# Designing a Helical Minibinder against a PAS Domain S-box Protein

The target is a PAS domain S-box protein from an Ignavibacteriales bacterium.

Target sequence: MSHYLHDDVVITEKELLREIVNLKEKIFELEIDRRNQRKIVNQYKSLIPKITKPMFLTDVEGKIIDANKQFIDLLGYSIFDLKRMTIKSITPMNIHENETKILVEELVDLKNITSRWSEFFKINGEKVQVELEITASFDENNNFDGITRIIKNIL

Starting binder: SLKRLFVELFNKYSPKEAVKIILEEAKKSKNPEDLKQVIFVLYVLNQFYNSEEIKEDIDELEKLLKKIEEKS

The predicted pose of the binder on its target:
Amino acid sequence: MSHYLHDDVVITEKELLREIVNLKEKIFELEIDRRNQRKIVNQYKSLIPKITKPMFLTDVEGKIIDANKQFIDLLGYSIFDLKRMTIKSITPMNIHENETKILVEELVDLKNITSRWSEFFKINGEKVQVELEITASFDENNNFDGITRIIKNIL
Amino acid sequence: SLKRLFVELFNKYSPKEAVKIILEEAKKSKNPEDLKQVIFVLYVLNQFYNSEEIKEDIDELEKLLKKIEEKS
């Protein structure tokens, strides 16, 4: 899925459909081994809805490094433009000030996952209010290397 | 708890002051999961502040975390 979020080819929809078929077959096989595999099946089932939601990734400094088509369509920026931008540059200033308090309260009890309401600027200057799921990303050595944001709901 | 400390600090102090206190408490912890959580919070906060001081604090905590995990 390394290029799933950033591709100027229609490969993402075709690759997504293929992955869904593969996951359904995997789910069927794992349900045969019900006692030891139910956790794995639930993990696969939880990924399917998230694939269709707008999402983007930043590095640890907040630079946007990738975004899926749904996010690009929601805000109207090209992926090329987004990769020159930061989470700060698409977030209204009033959200910057409020986010520190809310973020601390929500993140401390959640291992690498939190949910909160925020706002983003679209390219046309309009704001969209969103509910975000924020999770940590890790490299192969288990070091923090970025933050994934998934838009769970839009107002 | 760590949650209660965070909430109290950000209600009572400026973000800069709260971060300093959180950093001092995190350095006393030998629990790698507590350190990872503090590091994550600081990364998310600093995406908006862009503070070199906070970045240096994060680097210090990451070095401490690696030290604790090296004894494997």

Every structure and every effect on binding described below was computed, and nothing was measured in the laboratory.

## The middle of helix 3

Trial 1 combined three mutations in the binder: F40→L and F48→I in helix 3, and K66→M in helix 4. Together they were predicted to impair binding, so the starting binder remained the best design so far. In that design, F40 sat against a largely hydrophobic patch of the target that included L107, A136, F144 and I147. F48 lay among I87, K88, T91, H96 and E99, and its backbone hydrogen-bonded to K88. K66 made only slight contact with N143. The model gave no placement of the triple mutant reliable enough to read new contacts from. Both helix 3 changes replaced an aromatic ring with a smaller aliphatic side chain, which may have cost packing, but the trial cannot divide the blame among the three.

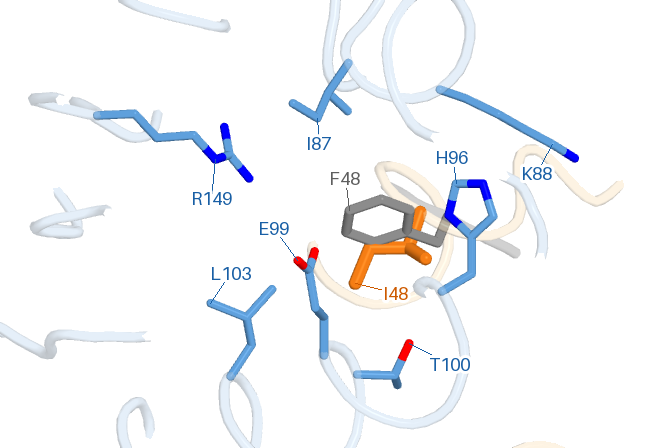
In this close-up of F48→I, the old side chain is gray, the new one orange, and the target's residues, including I87, H96 and E99, are blue. Here and below, any dashes link polar atoms that lie close in one sampled model; the text counts only contacts that most of the models share.

Trial 2 made one mutation, Q47→D, and it was predicted to impair binding severely. The starting binder was kept. Q47 had hydrogen-bonded to the target's T58 and R149 and to the backbone of D59, while packing against G62 and I87. The mutant had no dependable modelled placement. Aspartate is shorter than glutamine and negatively charged, so a likely problem is its closeness to the target's own acidic residues, D59 and E61.

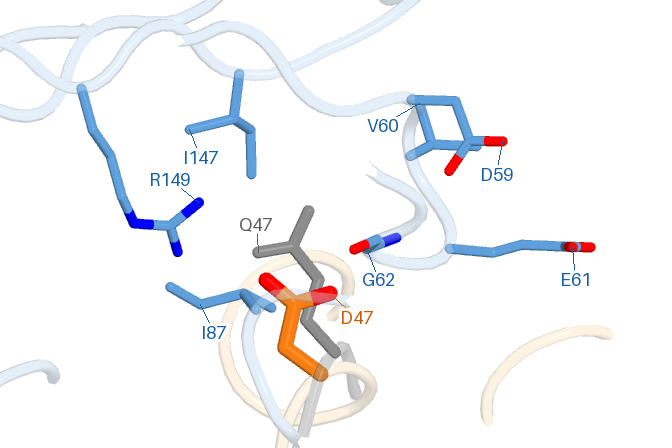
Q47→D, laid onto the earlier design's pose, is shown near the target's D59, E61, G62 and R149.

Trial 3 returned to position 40 with F40→P, which was predicted to impair binding by a wide margin. The best design so far was again unchanged. The phenylalanine being replaced was the one packed against L107, N112, T135, A136, F144 and I147. No trustworthy arrangement came out for the proline version. Proline fits poorly inside a helix, so the mutation probably disturbed helix 3 itself as well as removing the ring.

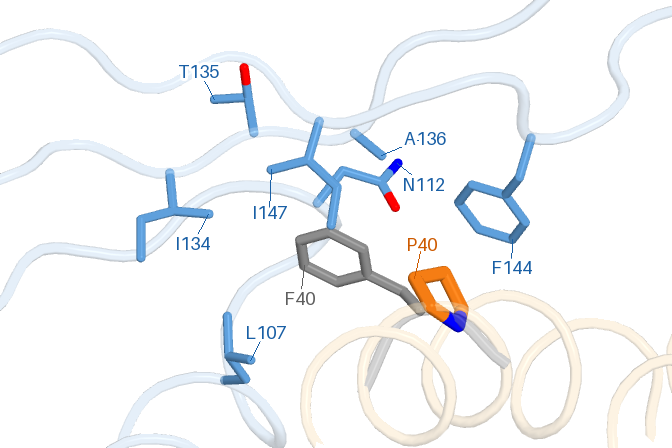
F40→P, laid onto the earlier design's pose, is shown beside the target's L107, A136, F144 and I147.

Trial 4 tested F48→Y, and this single mutation was predicted to improve binding greatly. Y48 was carried forward into the best design so far. The tyrosine kept all of the phenylalanine's neighbors (I87, K88, T91, H96 and E99), kept the hydrogen bond from its own backbone to K88, and added packing against T100. Tyrosine is essentially phenylalanine with a hydroxyl group, and that polar addition probably suits a site where hydrophobic I87 sits beside polar H96, E99 and T100.

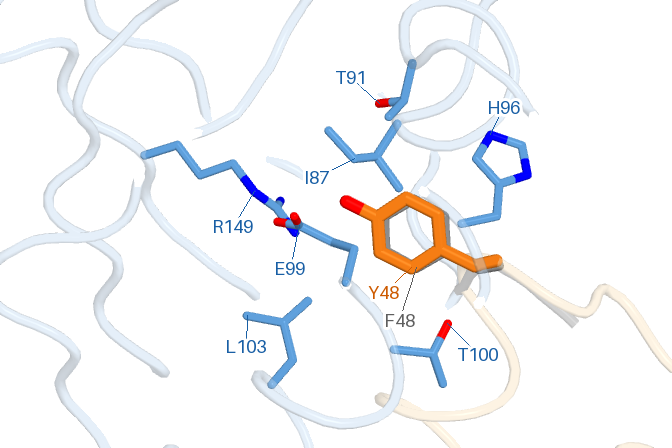
F48→Y is shown with the target's I87, T91, H96, E99 and T100.

## The start of helix 3 and its neighbors

Trial 5 introduced Q37→K near the start of helix 3. It was predicted to impair binding, and Q37 stayed. Q37 had only brushed the target's V108, whereas K37 packed against L107. Elsewhere, the binder's F10 gained packing against K101, and Y48 gained a hydrogen bond to E99. On paper these are all gains, so the contacts do not explain the result.

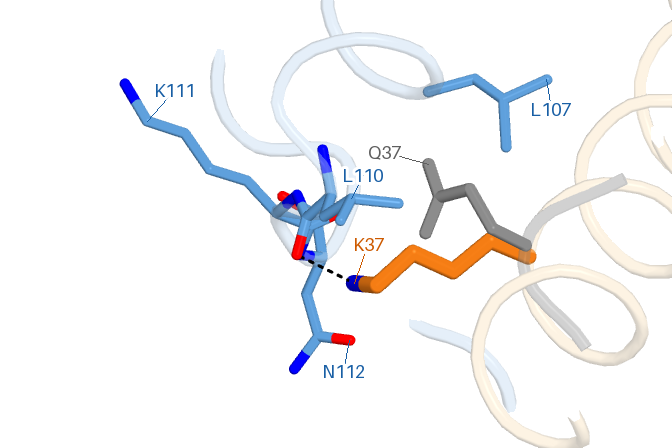
Q37→K is shown near the target's L107, L110, K111 and N112, with the old binder laid onto the new pose.

Trial 6 made three helix 3 mutations at once: K36→H, Y48→M and Y49→H. The combination was predicted to impair binding severely, and none of it was retained. Before the change, K36 hydrogen-bonded to the backbone of the target's N141, Y48 filled the site around I87, H96 and T100, and Y49 packed against T100. The altered binder could not be placed with confidence. Losing the aromatic ring at position 48 is a plausible contributor, since methionine offers neither ring nor hydroxyl, but the other two mutations may have mattered as well.

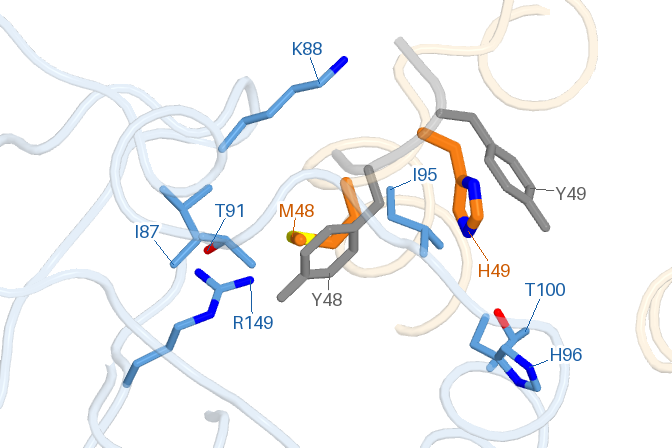
Y48→M and Y49→H are shown with the target's I87, K88, H96 and T100.

Trial 7 moved to helix 1 with V7→I, which was predicted to impair binding severely. Valine was kept. V7 had made no steady contact with the target in this version of the design, while I7 packed against V104 and E105. Isoleucine is only slightly larger than valine, and nothing in the added contacts accounts for so large a predicted loss.

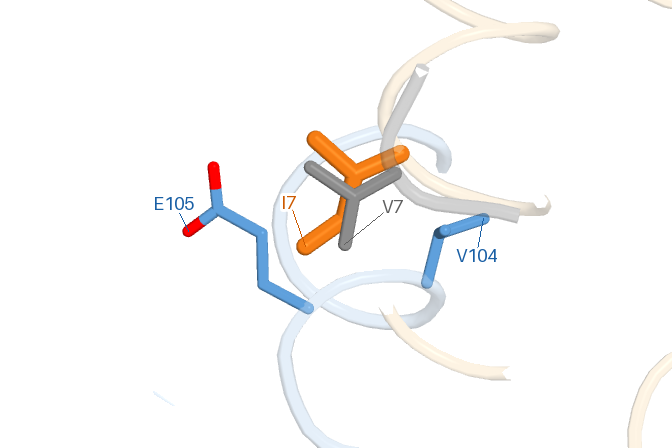
V7→I is shown beside the target's V104 and E105, with the old binder laid onto the new pose.

Trial 8 tried the other long basic side chain at position 37, Q37→R. It too was predicted to impair binding, leaving the best design so far as it was. In place of glutamine's slight touch on V108, R37 hydrogen-bonded to the backbone of V108, formed a salt bridge with D109 and packed against L110, which F40 also reached. The outcome is a useful caution: a longer list of contacts, even one with a salt bridge, need not mean better predicted binding.

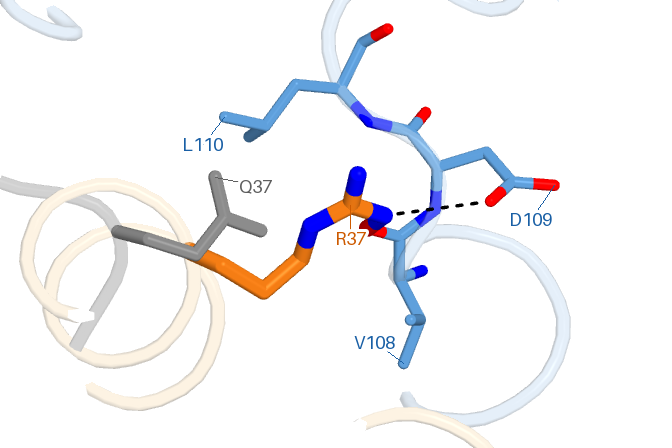
Q37→R is shown with the target's V108, D109 and L110.

## Positions 40 and 47

Trial 9 replaced the helix 3 phenylalanine with methionine, F40→M, and was predicted to improve binding. M40 joined Y48 in the best design so far. By this stage F40 packed against L107, V108, A136, F138 and F144. M40 kept all of these except A136, and the binder's F6 lost its packing against V108. With fewer contacts in total, the gain must come from something the list does not show. One possibility is that methionine's flexible, hydrophobic side chain fits this greasy patch more easily than a rigid ring.

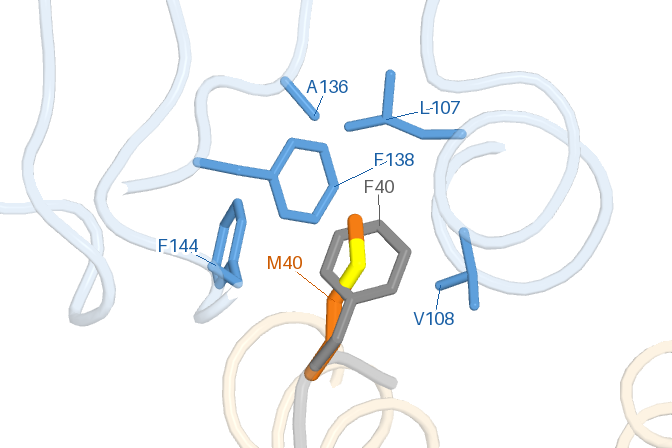
F40→M is shown against the target's L107, V108, A136, F138 and F144.

Trial 10 made the mutation Q47→W, and predicted binding was about the same. Glutamine was kept. Q47's side chain hydrogen-bonded to the backbone of V60 and packed against E61 and G62. W47 preserved all of that and added I87, L103 and I147, while Y48 lost its packing against T100. The large, hydrophobic tryptophan naturally covered more of the target, but the loss at Y48 may have offset the benefit.

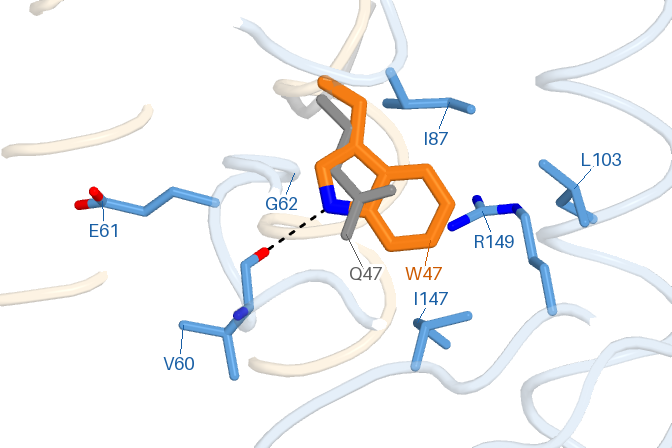
Q47→W is shown among the target's V60, E61, G62, I87, L103 and I147.

## Helix 1 alongside helix 3

Trial 11 combined K3→V and F10→Y in helix 1 with Q37→K in helix 3. The set was predicted to improve binding, and all three mutations were carried forward. K3 had hydrogen-bonded to the backbone of E105 and packed against E105 and D109; V3 packed against V108 and D109 instead. F10 had no steady contact, but Y10 packed against K101. K37 merely grazed V108 and D109, where Q37 had packed against V108. Nearby, F6 gained packing against V104 and L45 lost T100. Valine's hydrophobic side chain is a reasonable match for V108, yet the gain belongs to the set as a whole. Q37→K alone had been predicted to impair binding, though that was before M40 was present.

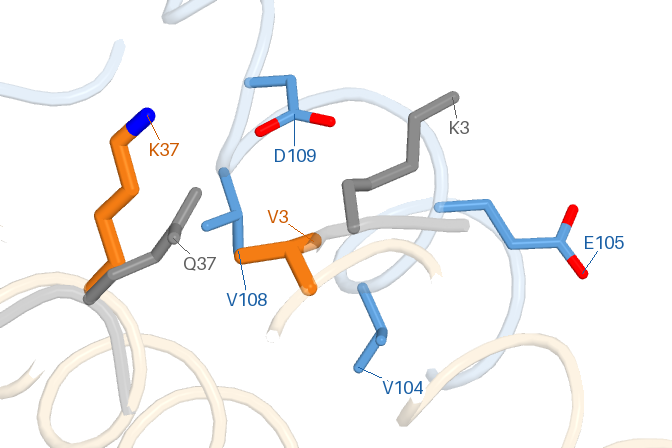
K3→V and Q37→K are shown with the target's V104, E105, V108 and D109.

## The flanks of the helices

Trial 12 tested Y49→F in helix 3, with essentially no predicted change in binding. Y49 remained. The tyrosine had touched K88 and T100 only lightly, and F49 kept just the light touch on K88, while V41 gained packing against V104. Removing a hydroxyl group from a side chain so little engaged with the target probably had little to disrupt.

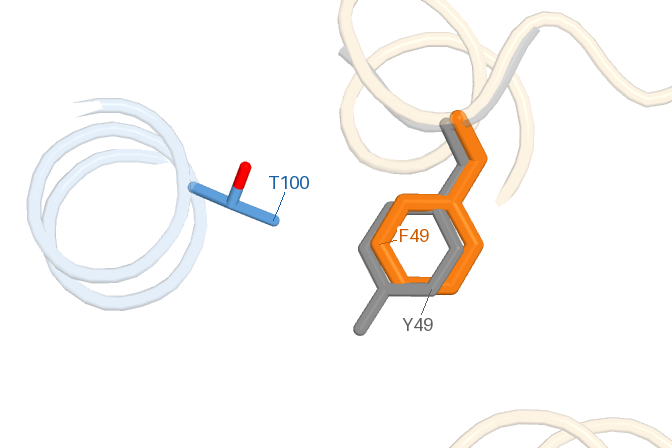
Y49→F is shown near the target's T100.

Trial 13 enlarged another helix 3 side chain, V44→I, and left predicted binding about level. Valine was kept. V44 packed against L103 and F144; I44 held L103 but exchanged F144 for V104. Around it, K37 gained V108, V41 gained V104, and Y48 lost T100. Both side chains are branched and hydrophobic, and the contacts gained and lost may roughly have balanced.

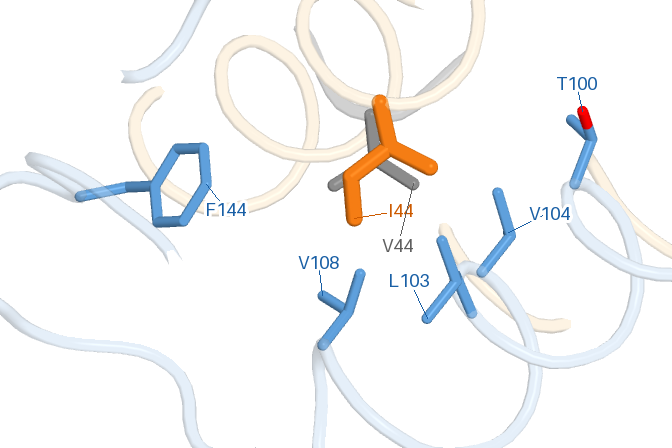
V44→I is shown with the target's T100, L103, V104, V108 and F144.

Trial 14 repeated V7→I, now in the updated design, and this time predicted binding was nearly unchanged. V7 stayed in place. Both valine and isoleucine packed against E105. The same mutation had looked severely harmful in trial 7, so its predicted effect depended on the surrounding design, for reasons the contacts do not reveal.

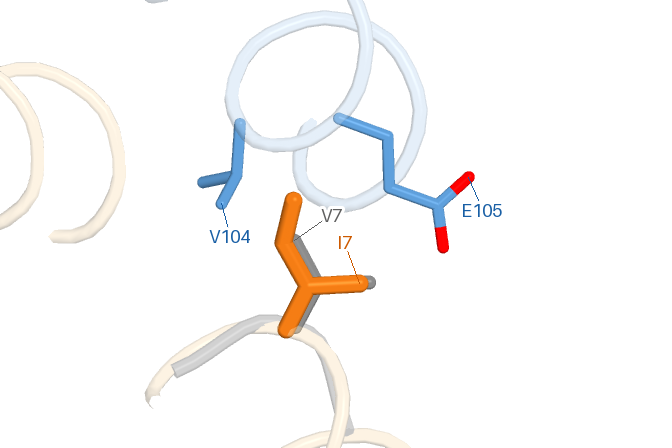
V7→I, in the updated design, is shown beside the target's V104 and E105.

Trial 15 examined helix 4 through K55→R, which made no real difference to predicted binding. Lysine was retained. K55 had no steady contact in this design, and R55 only skimmed E61. Both side chains are positively charged, so the swap changed little in the chemistry offered to that acidic residue.

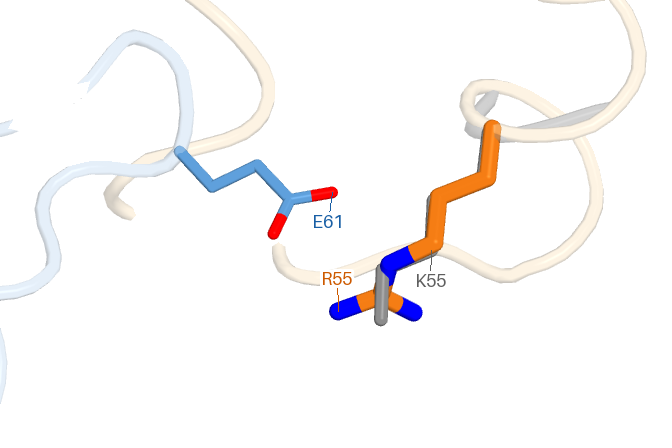
K55→R is shown near the target's E61.

## The loop-facing side of helix 3

Trial 16 joined three helix 3 mutations: V41→I, Y43→V and Q47→R. They were predicted to impair binding severely, and the best design so far did not change. V41 had packed against V108, Y43 against V60 and F144, and Q47 against E61 and G62, with its side chain hydrogen-bonded to the backbone of V60. The model offered no credible placement for the mutant. Y43→V removed a large aromatic side chain, a probable cost, but the three effects cannot be separated.

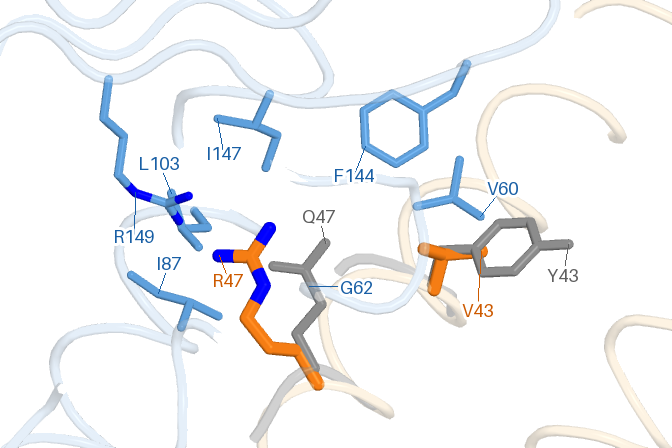
Q47→R and Y43→V, laid onto the earlier design's pose, are shown near the target's V60, G62, F144 and R149.

## The overall best design

The best design overall was the one reached in trial 11. It carries K3→V, F10→Y, Q37→K, F40→M and F48→Y, and it was predicted to bind far better than the starting binder.

Best design: SLVRLFVELYNKYSPKEAVKIILEEAKKSKNPEDLKKVIMVLYVLNQYYNSEEIKEDIDELEKLLKKIEEKS

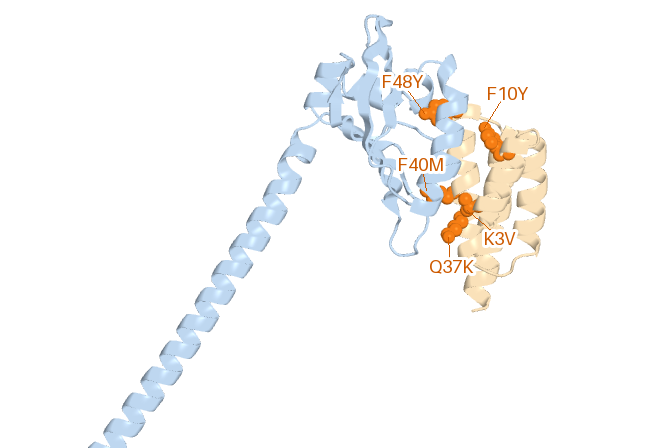
The whole complex is shown with the target in pale blue, the binder in pale orange, and the side chains that differ from the start as orange spheres.

## What this target wants from a binder

The predictions favor a binder whose helix 3 carries most of the interface, with helix 1 in support. Position 48 is the clearest case: a tyrosine suits the mixed site formed by I87, K88, T91, H96, E99 and T100, and both combinations that removed the aromatic ring did poorly. Position 40 calls for a hydrophobic side chain against L107, V108, F138 and F144. Methionine was favored over phenylalanine, leucine was tested only in company, and proline should be avoided.

Position 47 favors an uncharged side chain that can hydrogen-bond to the backbone of V60. Glutamine and tryptophan were about equal and aspartate was strongly disfavored, while arginine remains uncertain because it was tried only with other mutations. Y43, against V60 and F144, is worth keeping for a similar reason: its only replacement came in a failed combination.

In support, V3, F6, V41 and V44 offer modest hydrophobic side chains to the V104 and V108 side of the target, and K36 hydrogen-bonds to the backbone of N141. Position 37 deserves caution. Lysine and arginine were each unfavorable alone in an earlier design, yet lysine was part of the favorable set in trial 11. Mutations there, as at position 7, are best judged again whenever the surrounding design changes.